An exposed tyrosine, held out on a loop between a proline and a serine, is the most distinctive feature of the site studied here. It belongs to a DUF1877 family protein from Promicromonosporaceae, and the binder is a 75-residue minibinder.

Target sequence: MGIYFALFPVDSDLVQQDEEWLEEYTDARYREFWEWKDDQAAAVDDPRGHVMLRYQHHYMNLINPYLEAAYDIEPYSWFAGEQVGEFYYVKQPDEVTALAATLSRPAGDVRERLDSLARANLDMVGTWTPLEGLQAIGTVQGGTVDQVWELIHALHAELLAFLRRASDGGQTMIGHFSP

Starting binder sequence: MRRLRRRVRRIVERILRKIRDYLRDDLGVEVVSVDEKVKLTKRSDGSYLVRVKATFETDDPSSDHYYLFRFPFRA

The two are predicted to dock like this:
Amino acid sequence: MGIYFALFPVDSDLVQQDEEWLEEYTDARYREFWEWKDDQAAAVDDPRGHVMLRYQHHYMNLINPYLEAAYDIEPYSWFAGEQVGEFYYVKQPDEVTALAATLSRPAGDVRERLDSLARANLDMVGTWTPLEGLQAIGTVQGGTVDQVWELIHALHAELLAFLRRASDGGQTMIGHFSP
Amino acid sequence: MRRLRRRVRRIVERILRKIRDYLRDDLGVEVVSVDEKVKLTKRSDGSYLVRVKATFETDDPSSDHYYLFRFPFRA
């Protein structure tokens, strides 16, 4: 299924806040990433593996409520920035660095707060838990609560590592919602 | 507000079409009906969080599917 949210780091002197430029840039990074995936000789630390971090939409049912519970981050504020067109967002390097610093803080026990926030976010139906979100699109069937938490922590660690890498390079971050 | 709702609806319909195509092409089921609920919540920066719950009835009732997705949207 082709509904994605993706992050693309970019050197700040290259980025243009123009929808056509952003589309061309992100398309090229997407092709570069898949060339890496297809390259049987690629080194483990090949930089092509870091040009994009892409989430299928159902992972947003985990990431958004977790970040809200752990860090008081409004849904999608971590992904969004200055909007360009309807589908692109640009975060400046200081925003990337601030986000990485926030996500580096230890999170306390957030399970009770996460359940409360998930219920509040699903007032249409009252049942949008992280596990239910995964099951709705067939990503995890029959998974345990502990398996969902392991996935949440893995997603958090992956996002933090990606943001830190961009922050260390003083980079701008492009967010792309591909519906 | 009318323009905002039309733009949001177009995005939602694009998403629902992709899910219908996935169900047909990858899972081999045809969608009989879609029931979707869309809620817009205004965020602190004046943008909107669009929340969608969609239930797809298929030609195999043991395989009915529902999808929960959210996306940010600025008017």

All structures and outcomes below are computed, and none has been measured. Whether any of these designs really binds is unknown, and every ranking refers to predicted binding.

The tyrosine is target Y76. Around it lie target P75 and E74, the aromatic residues F5, Y89 and W128, and two acidic residues, D123 and E86. In the starting model, binder helix 1 places I11 and I15 against a greasy patch of target I3, F87, F177 and P179, while binder R7 forms a salt bridge with target E86. Three binder strands cover the rest. On strand 1, K39 pairs with target D123; on strand 2, L49 rests on target P75 and Y76; on strand 3, R70, F71 and P72 run past target Y76, F177 and F5. Each mutant below is compared with the running best, which at first is this starting design.

The first mutant combines K39M and L49W. Binder K39, on strand 1, forms a salt bridge with target D123 and also touches M124; binder L49, on strand 2, covers target P75 and Y76. The mutant ranks far worse, and the starting design stays the running best. The model does not place either new side chain with confidence, so no new contacts can be read. One likely factor is that methionine has no charge to offer D123, but the effect of the larger tryptophan cannot be separated from it.

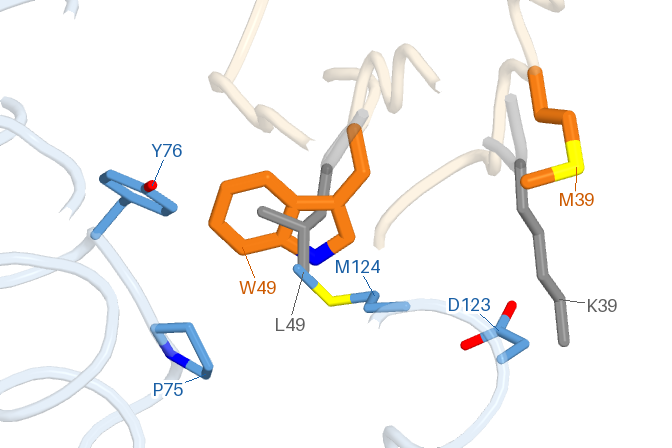
Close-up of K39M and L49W, with the old side chains in gray, the new ones in orange and target residues P75, Y76, D123 and M124 in blue. Only one of the repeated predictions is pictured each time, with dashes for its possible hydrogen bonds; the text follows the consensus of the predictions, so the two can differ.

The next mutant carries R43K and R70S. Binder R43, on strand 1, hydrogen-bonds through its side chain to the backbone of target P75 and to S77. Binder R70, on strand 3, makes a backbone hydrogen bond to target Y76 and lies against Y76 and W128. This mutant ranks far better and becomes the running best. K43 keeps both hydrogen bonds and adds contact with target E74; S70 keeps the backbone bond, gains a hydrogen bond to Y76 and gives up W128. A small hydroxyl side chain probably suits the tyrosine, though the pair was tested only together.

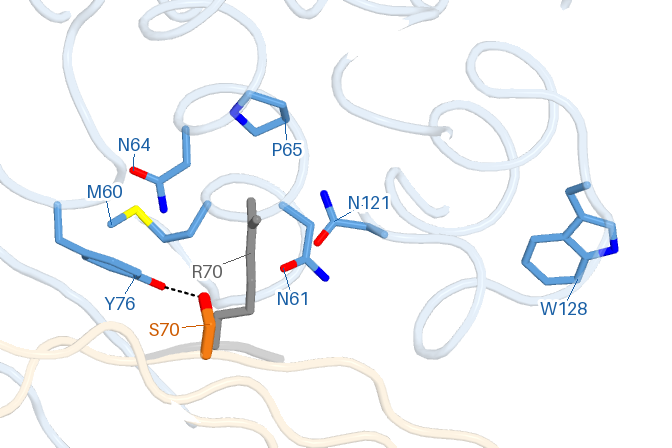
Close-up of R70S beside target residues Y76, N61, N64 and W128.

K39R and K53R come next, both exchanging one positive side chain for another. Binder K39 is paired with target D123 and touches M124, and binder K53, on strand 2, also lies on M124. The mutant ranks about the same, so neither substitution is kept. R39 holds the salt bridge and the M124 contact, while R53 only grazes target M124, V125 and G126. Retained charge at position 39 plausibly explains the even result.

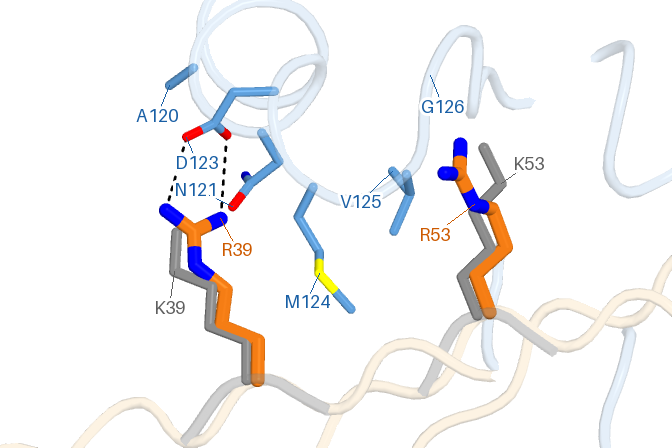
Close-up of K39R and K53R near target residues N121, D123, M124 and V125.

F73Q is a single substitution near the end of strand 3, where binder F73 has no steady contact with the target. The mutant ranks better, and Q73 is carried forward in the running best. The new side chain hydrogen-bonds to target Q83 and to the backbone of E86. Nearby, binder R74 gains hydrogen bonds to Q83 and binder R7 now lies against E86. The likely reason is polarity: an amide can form hydrogen bonds that a phenylalanine side chain cannot.

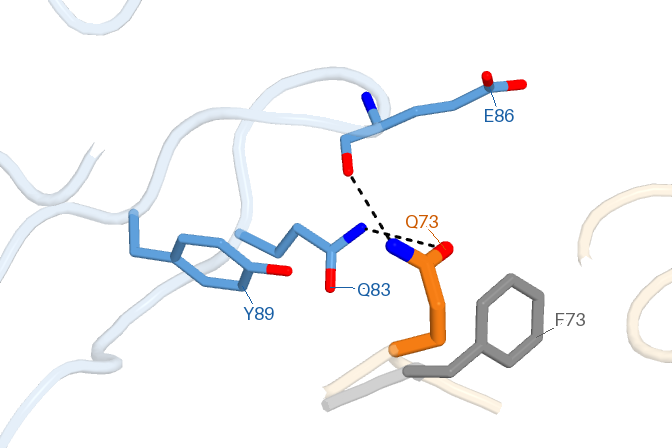
Close-up of F73Q with target residues Q83, E86 and Y89.

D26E lengthens an acidic side chain on helix 1, at a position where binder D26 has no steady target contact. It ranks level with the running best, which is unchanged. E26 finds no steady contact either. With the charge preserved and the target out of reach, little change is to be expected.

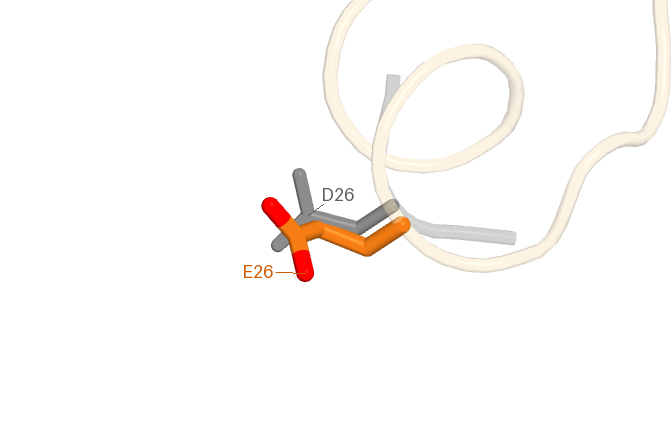
Close-up of D26E, where no target residue is close enough to be drawn.

Two strand 3 substitutions follow, Y66K and F69I. Binder Y66 only skims target A136, whereas binder F69 rests on target I3 and H57. The double mutant ranks better, and both substitutions enter the running best. K66 has no steady contact, and I69 keeps H57 but releases I3. On helix 1, binder K18 picks up I3 and I11 picks up P179. The smaller isoleucine may let the helix settle more closely, but the contacts do not settle which substitution matters.

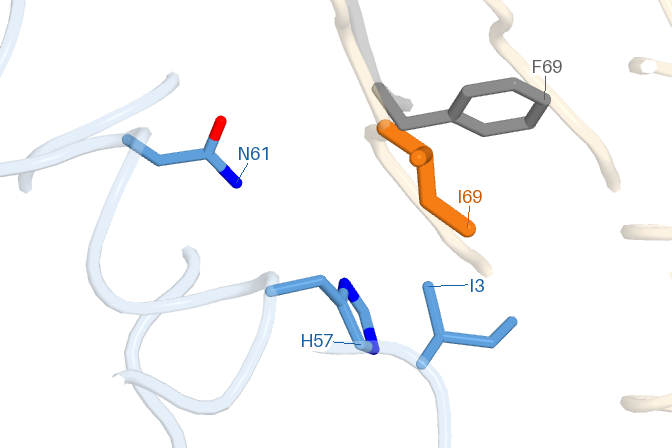
Close-up of F69I with target residues I3, H57 and N61.

The mutant with K18E and L68A alters helix 1 and strand 3. Binder K18 hydrogen-bonds through its side chain to the backbones of target G2 and P179 and lies over G2, I3 and P179. Binder L68 makes a backbone hydrogen bond to target N61 and covers W128. The outcome is about the same, and the running best stands. E18 retains the G2 bond and the I3 contact but loses P179; A68 retains the backbone bond but not W128, and binder I11 also loses P179. An acid, like a base, can hydrogen-bond to backbone, which may soften the charge reversal.

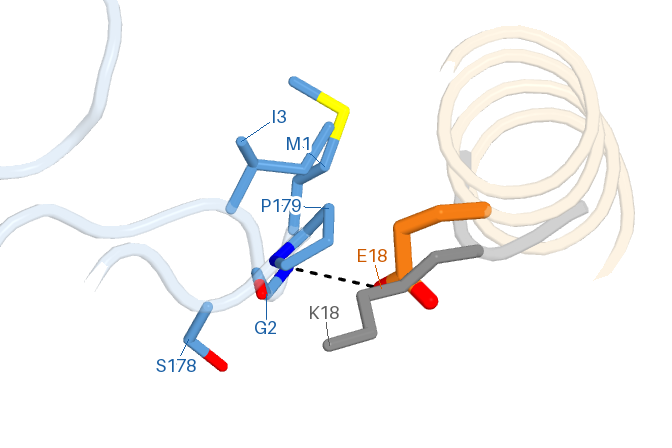
Close-up of K18E with target residues M1, G2, I3 and P179.

K39S and R74Y are tested together. Binder K39 is in its salt bridge with target D123, and binder R74, in the loop after strand 3, hydrogen-bonds to Q83 through both backbone and side chain and lies against it. The mutant ranks worse and is set aside. S39 has no steady contact. Y74 keeps the backbone bond to Q83, reaches the backbone of target G81 and touches Y89. Since the tyrosine still has plenty of contacts, the lost charge opposite D123 is the likelier cause, though the pairing leaves this unproven.

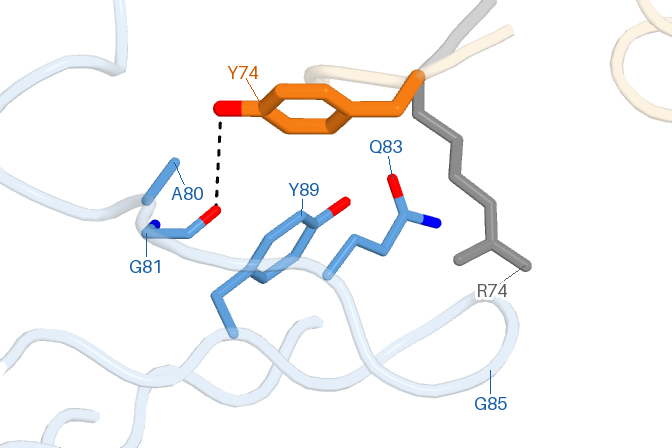
Close-up of R74Y with target residues G81, Q83 and Y89.

K53N shortens a strand 2 side chain. In the running best, binder K53 hydrogen-bonds to the backbone of target G126 and lies on W128. The mutant ranks about the same and is not adopted. N53 instead hydrogen-bonds to the backbone of target M124. One polar contact replaces another, which probably accounts for the balance.

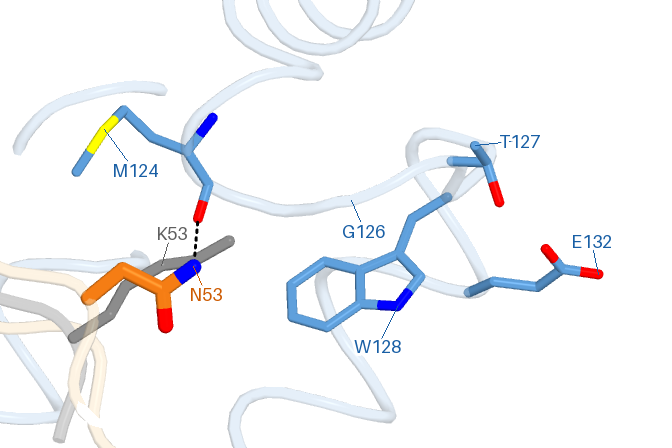
Close-up of K53N with target residues M124, G126 and W128.

R51M removes a positive charge from strand 2, where binder R51 lies against target W128. Its rank is practically unchanged, and R51 remains. M51 moves its contact to target M124. Both side chains are long enough to cover apolar surface, so the exchange plausibly costs little.

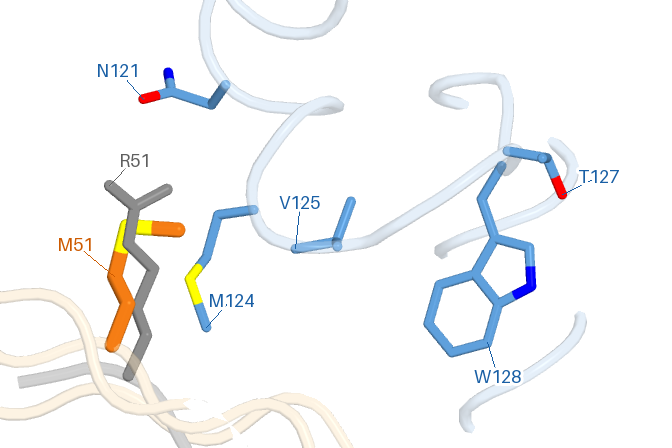
Close-up of R51M with target residues N121, M124 and W128.

K39R returns, this time with L68V. Binder K39 pairs with target D123, and binder L68 has its backbone bond to N61 and its contact with W128. The mutant ranks about the same as the running best, which is retained. R39 keeps the salt bridge, adds a hydrogen bond to target N121 and touches M124; V68 keeps the backbone bond but loses W128. The conserved charge again offers a simple explanation for the lack of harm at position 39.

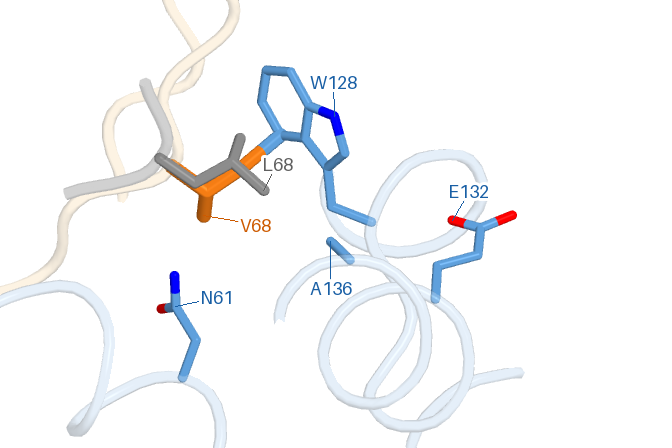
Close-up of L68V with target residues N61, W128, E132 and A136.

Y22E changes an aromatic residue on helix 1 that lies against target M1. There is no clear change in rank, and Y22 stays. E22 drops M1 and hydrogen-bonds to the backbone of target G2. A polar contact seems to make up for the lost apolar one.

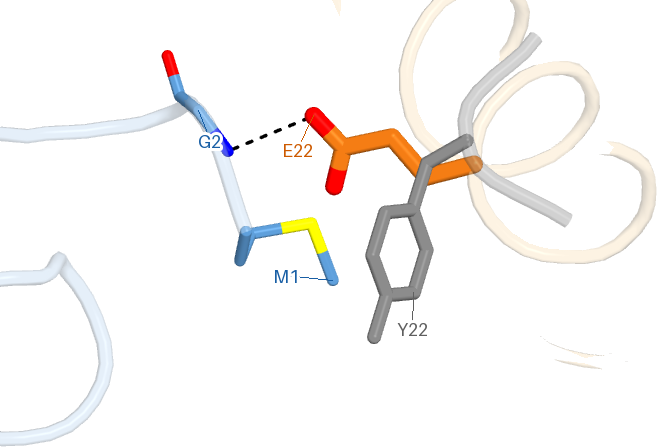
Close-up of Y22E with target residues M1 and G2.

K43T and P72V fall on either side of target Y76. Binder K43 touches target E74 and hydrogen-bonds to the P75 backbone and to S77. Binder P72 rests on target Y76 and Y89, with a backbone hydrogen bond to Y89. This mutant ranks about the same and is not taken forward. T43 merely brushes E74, losing both hydrogen bonds, while V72 keeps every listed contact of P72. Valine, also small and apolar, appears a fair substitute; the contacts do not explain why the losses at position 43 cost so little.

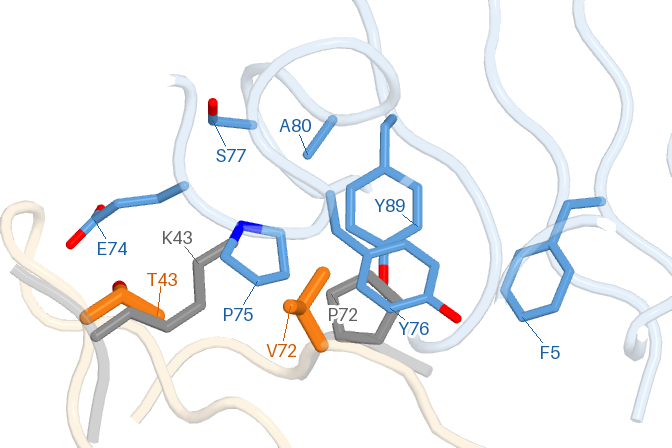
Close-up of K43T and P72V with target residues E74, P75, Y76, S77 and Y89.

P72V is tried again, now alongside K18R. Binder P72 has the contacts just described, and binder K18 its side-chain bonds to the backbones of target G2 and P179. Once more the rank hardly moves, and the running best is kept. R18 preserves both bonds, and V72 preserves its contacts. Elsewhere, binder K43 forms a salt bridge with target E74, while binder L68 loses W128. Like charge at 18 and like apolar character at 72 fit the neutral result.

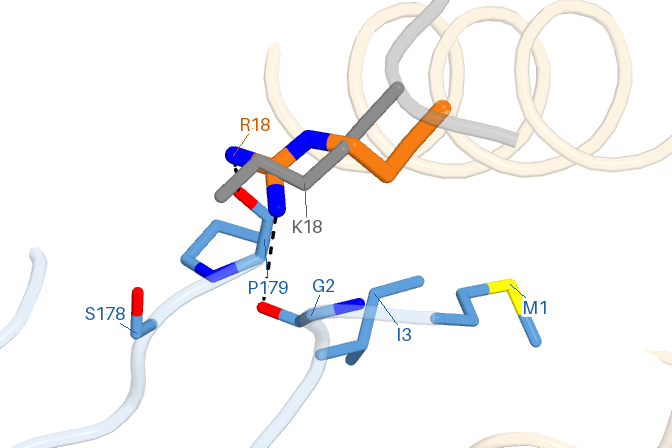
Close-up of K18R with target residues G2, I3 and P179.

S70H and F71L alter neighbors on strand 3. Binder S70 bonds to target Y76 through backbone and side chain, and binder F71 lies against target F5 and F177. The mutant ranks far worse and is discarded. H70 keeps its backbone bond to Y76 and adds one to Q56, but the side-chain bond to Y76 is gone. L71 loses F5. On helix 1, binder I11 loses F177 and P179, and I15 loses P179. The bulkier histidine and the missing aromatic ring may both contribute; the test does not divide the blame.

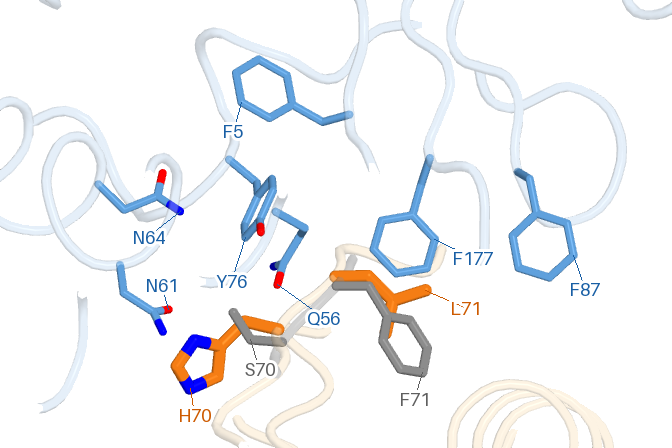
Close-up of S70H and F71L with target residues F5, Q56, Y76 and F177.

R14K and R74K are two charge-preserving substitutions. Binder R14, on helix 1, touches target P179, and binder R74 holds Q83 through its paired hydrogen bonds and side-chain contact. The mutant ranks about the same, leaving the running best in place. K14 scarcely reaches P179, but K74 reproduces all of R74's contacts with Q83. Similar size and equal charge probably make lysine an adequate stand-in at position 74.

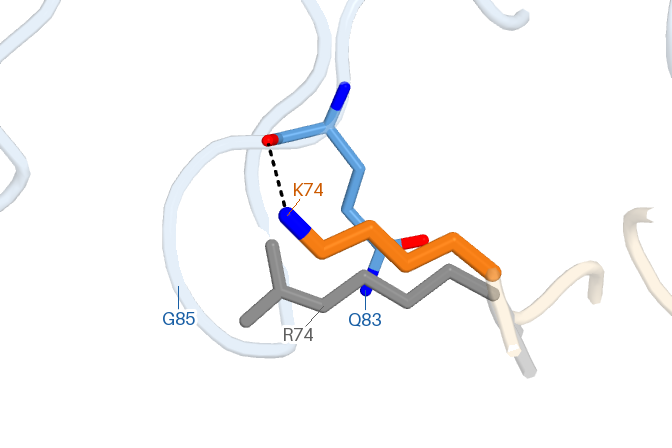
Close-up of R74K with target residues Q83 and G85.

Y22N and S44N join helix 1 and the loop after strand 1. Binder Y22 lies on target M1, while binder S44 hydrogen-bonds to E74 through both backbone and side chain. The mutant ranks about the same, and neither substitution is kept. N22 still touches M1, and N44 keeps both bonds and adds contact with E74, although binder I11 loses F177 and P179. Asparagine is polar like serine, which fits its easy acceptance at position 44.

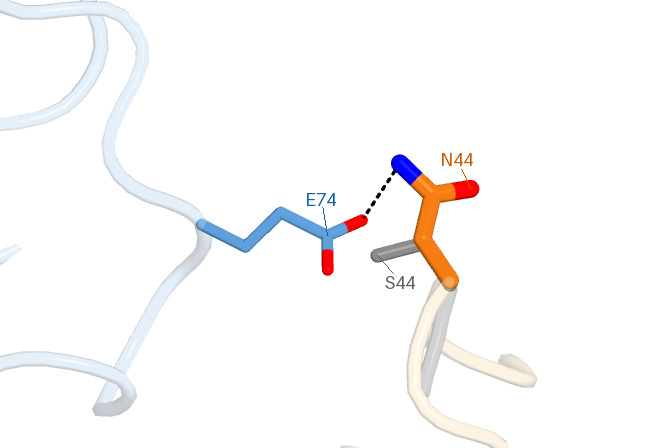
Close-up of S44N with target residue E74.

The overall best is therefore the running best that carries R43K, R70S, F73Q, Y66K and F69I. It ranks far better than the starting design, and its modelled interface is confident.

Sequence of the best design: MRRLRRRVRRIVERILRKIRDYLRDDLGVEVVSVDEKVKLTKKSDGSYLVRVKATFETDDPSSDHKYLISFPQRA

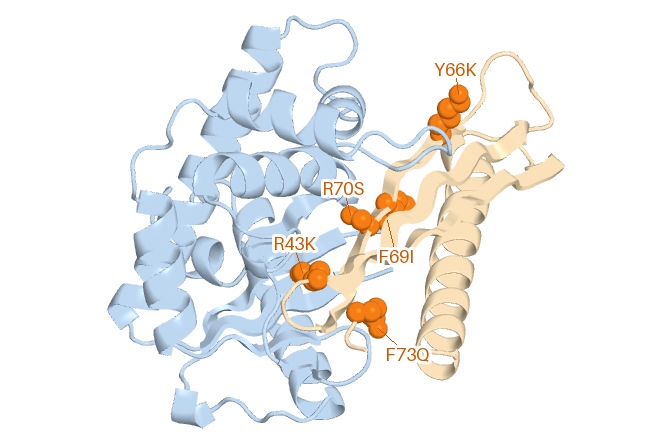
The whole final complex, with the target in pale blue, the binder in pale orange and the side chains that differ from the start as orange spheres.

For this target, the predictions favor a binder that treats Y76 and its surroundings as the center of the site. Position 70 appears to want a small polar side chain: serine arrives in a far better mutant and histidine in a far worse one, though each came with a second substitution. Next to it, an aromatic residue at 71 is a sensible choice against target F5 and F177, since the only mutant with leucine there ranks far worse, again in company. Position 73 gives the clearest lesson, because F73Q was tested alone: a polar side chain able to hydrogen-bond with target Q83 and the E86 backbone is preferred to a greasy one without a partner.

Position 39 favors a positive charge facing target D123. Arginine serves as well as lysine, while both mutants with an uncharged residue there rank worse, each with another substitution present. Position 74 accepts either arginine or lysine over target Q83. On helix 1, I11 and I15 supply apolar contact with I3, F87, F177 and P179; they were never changed, so their importance is inferred from the model alone.

Other positions are more forgiving. Residues 18, 22, 51, 53, 68 and 72 accept the changes tried with little predicted effect, and even the hydrogen bonds of K43 can be lost without a clear penalty. A contact in a model is thus not proof that it matters. What the predictions advise against is removing the charge opposite D123, and combining a bulkier residue at 70 with the loss of the aromatic ring at 71.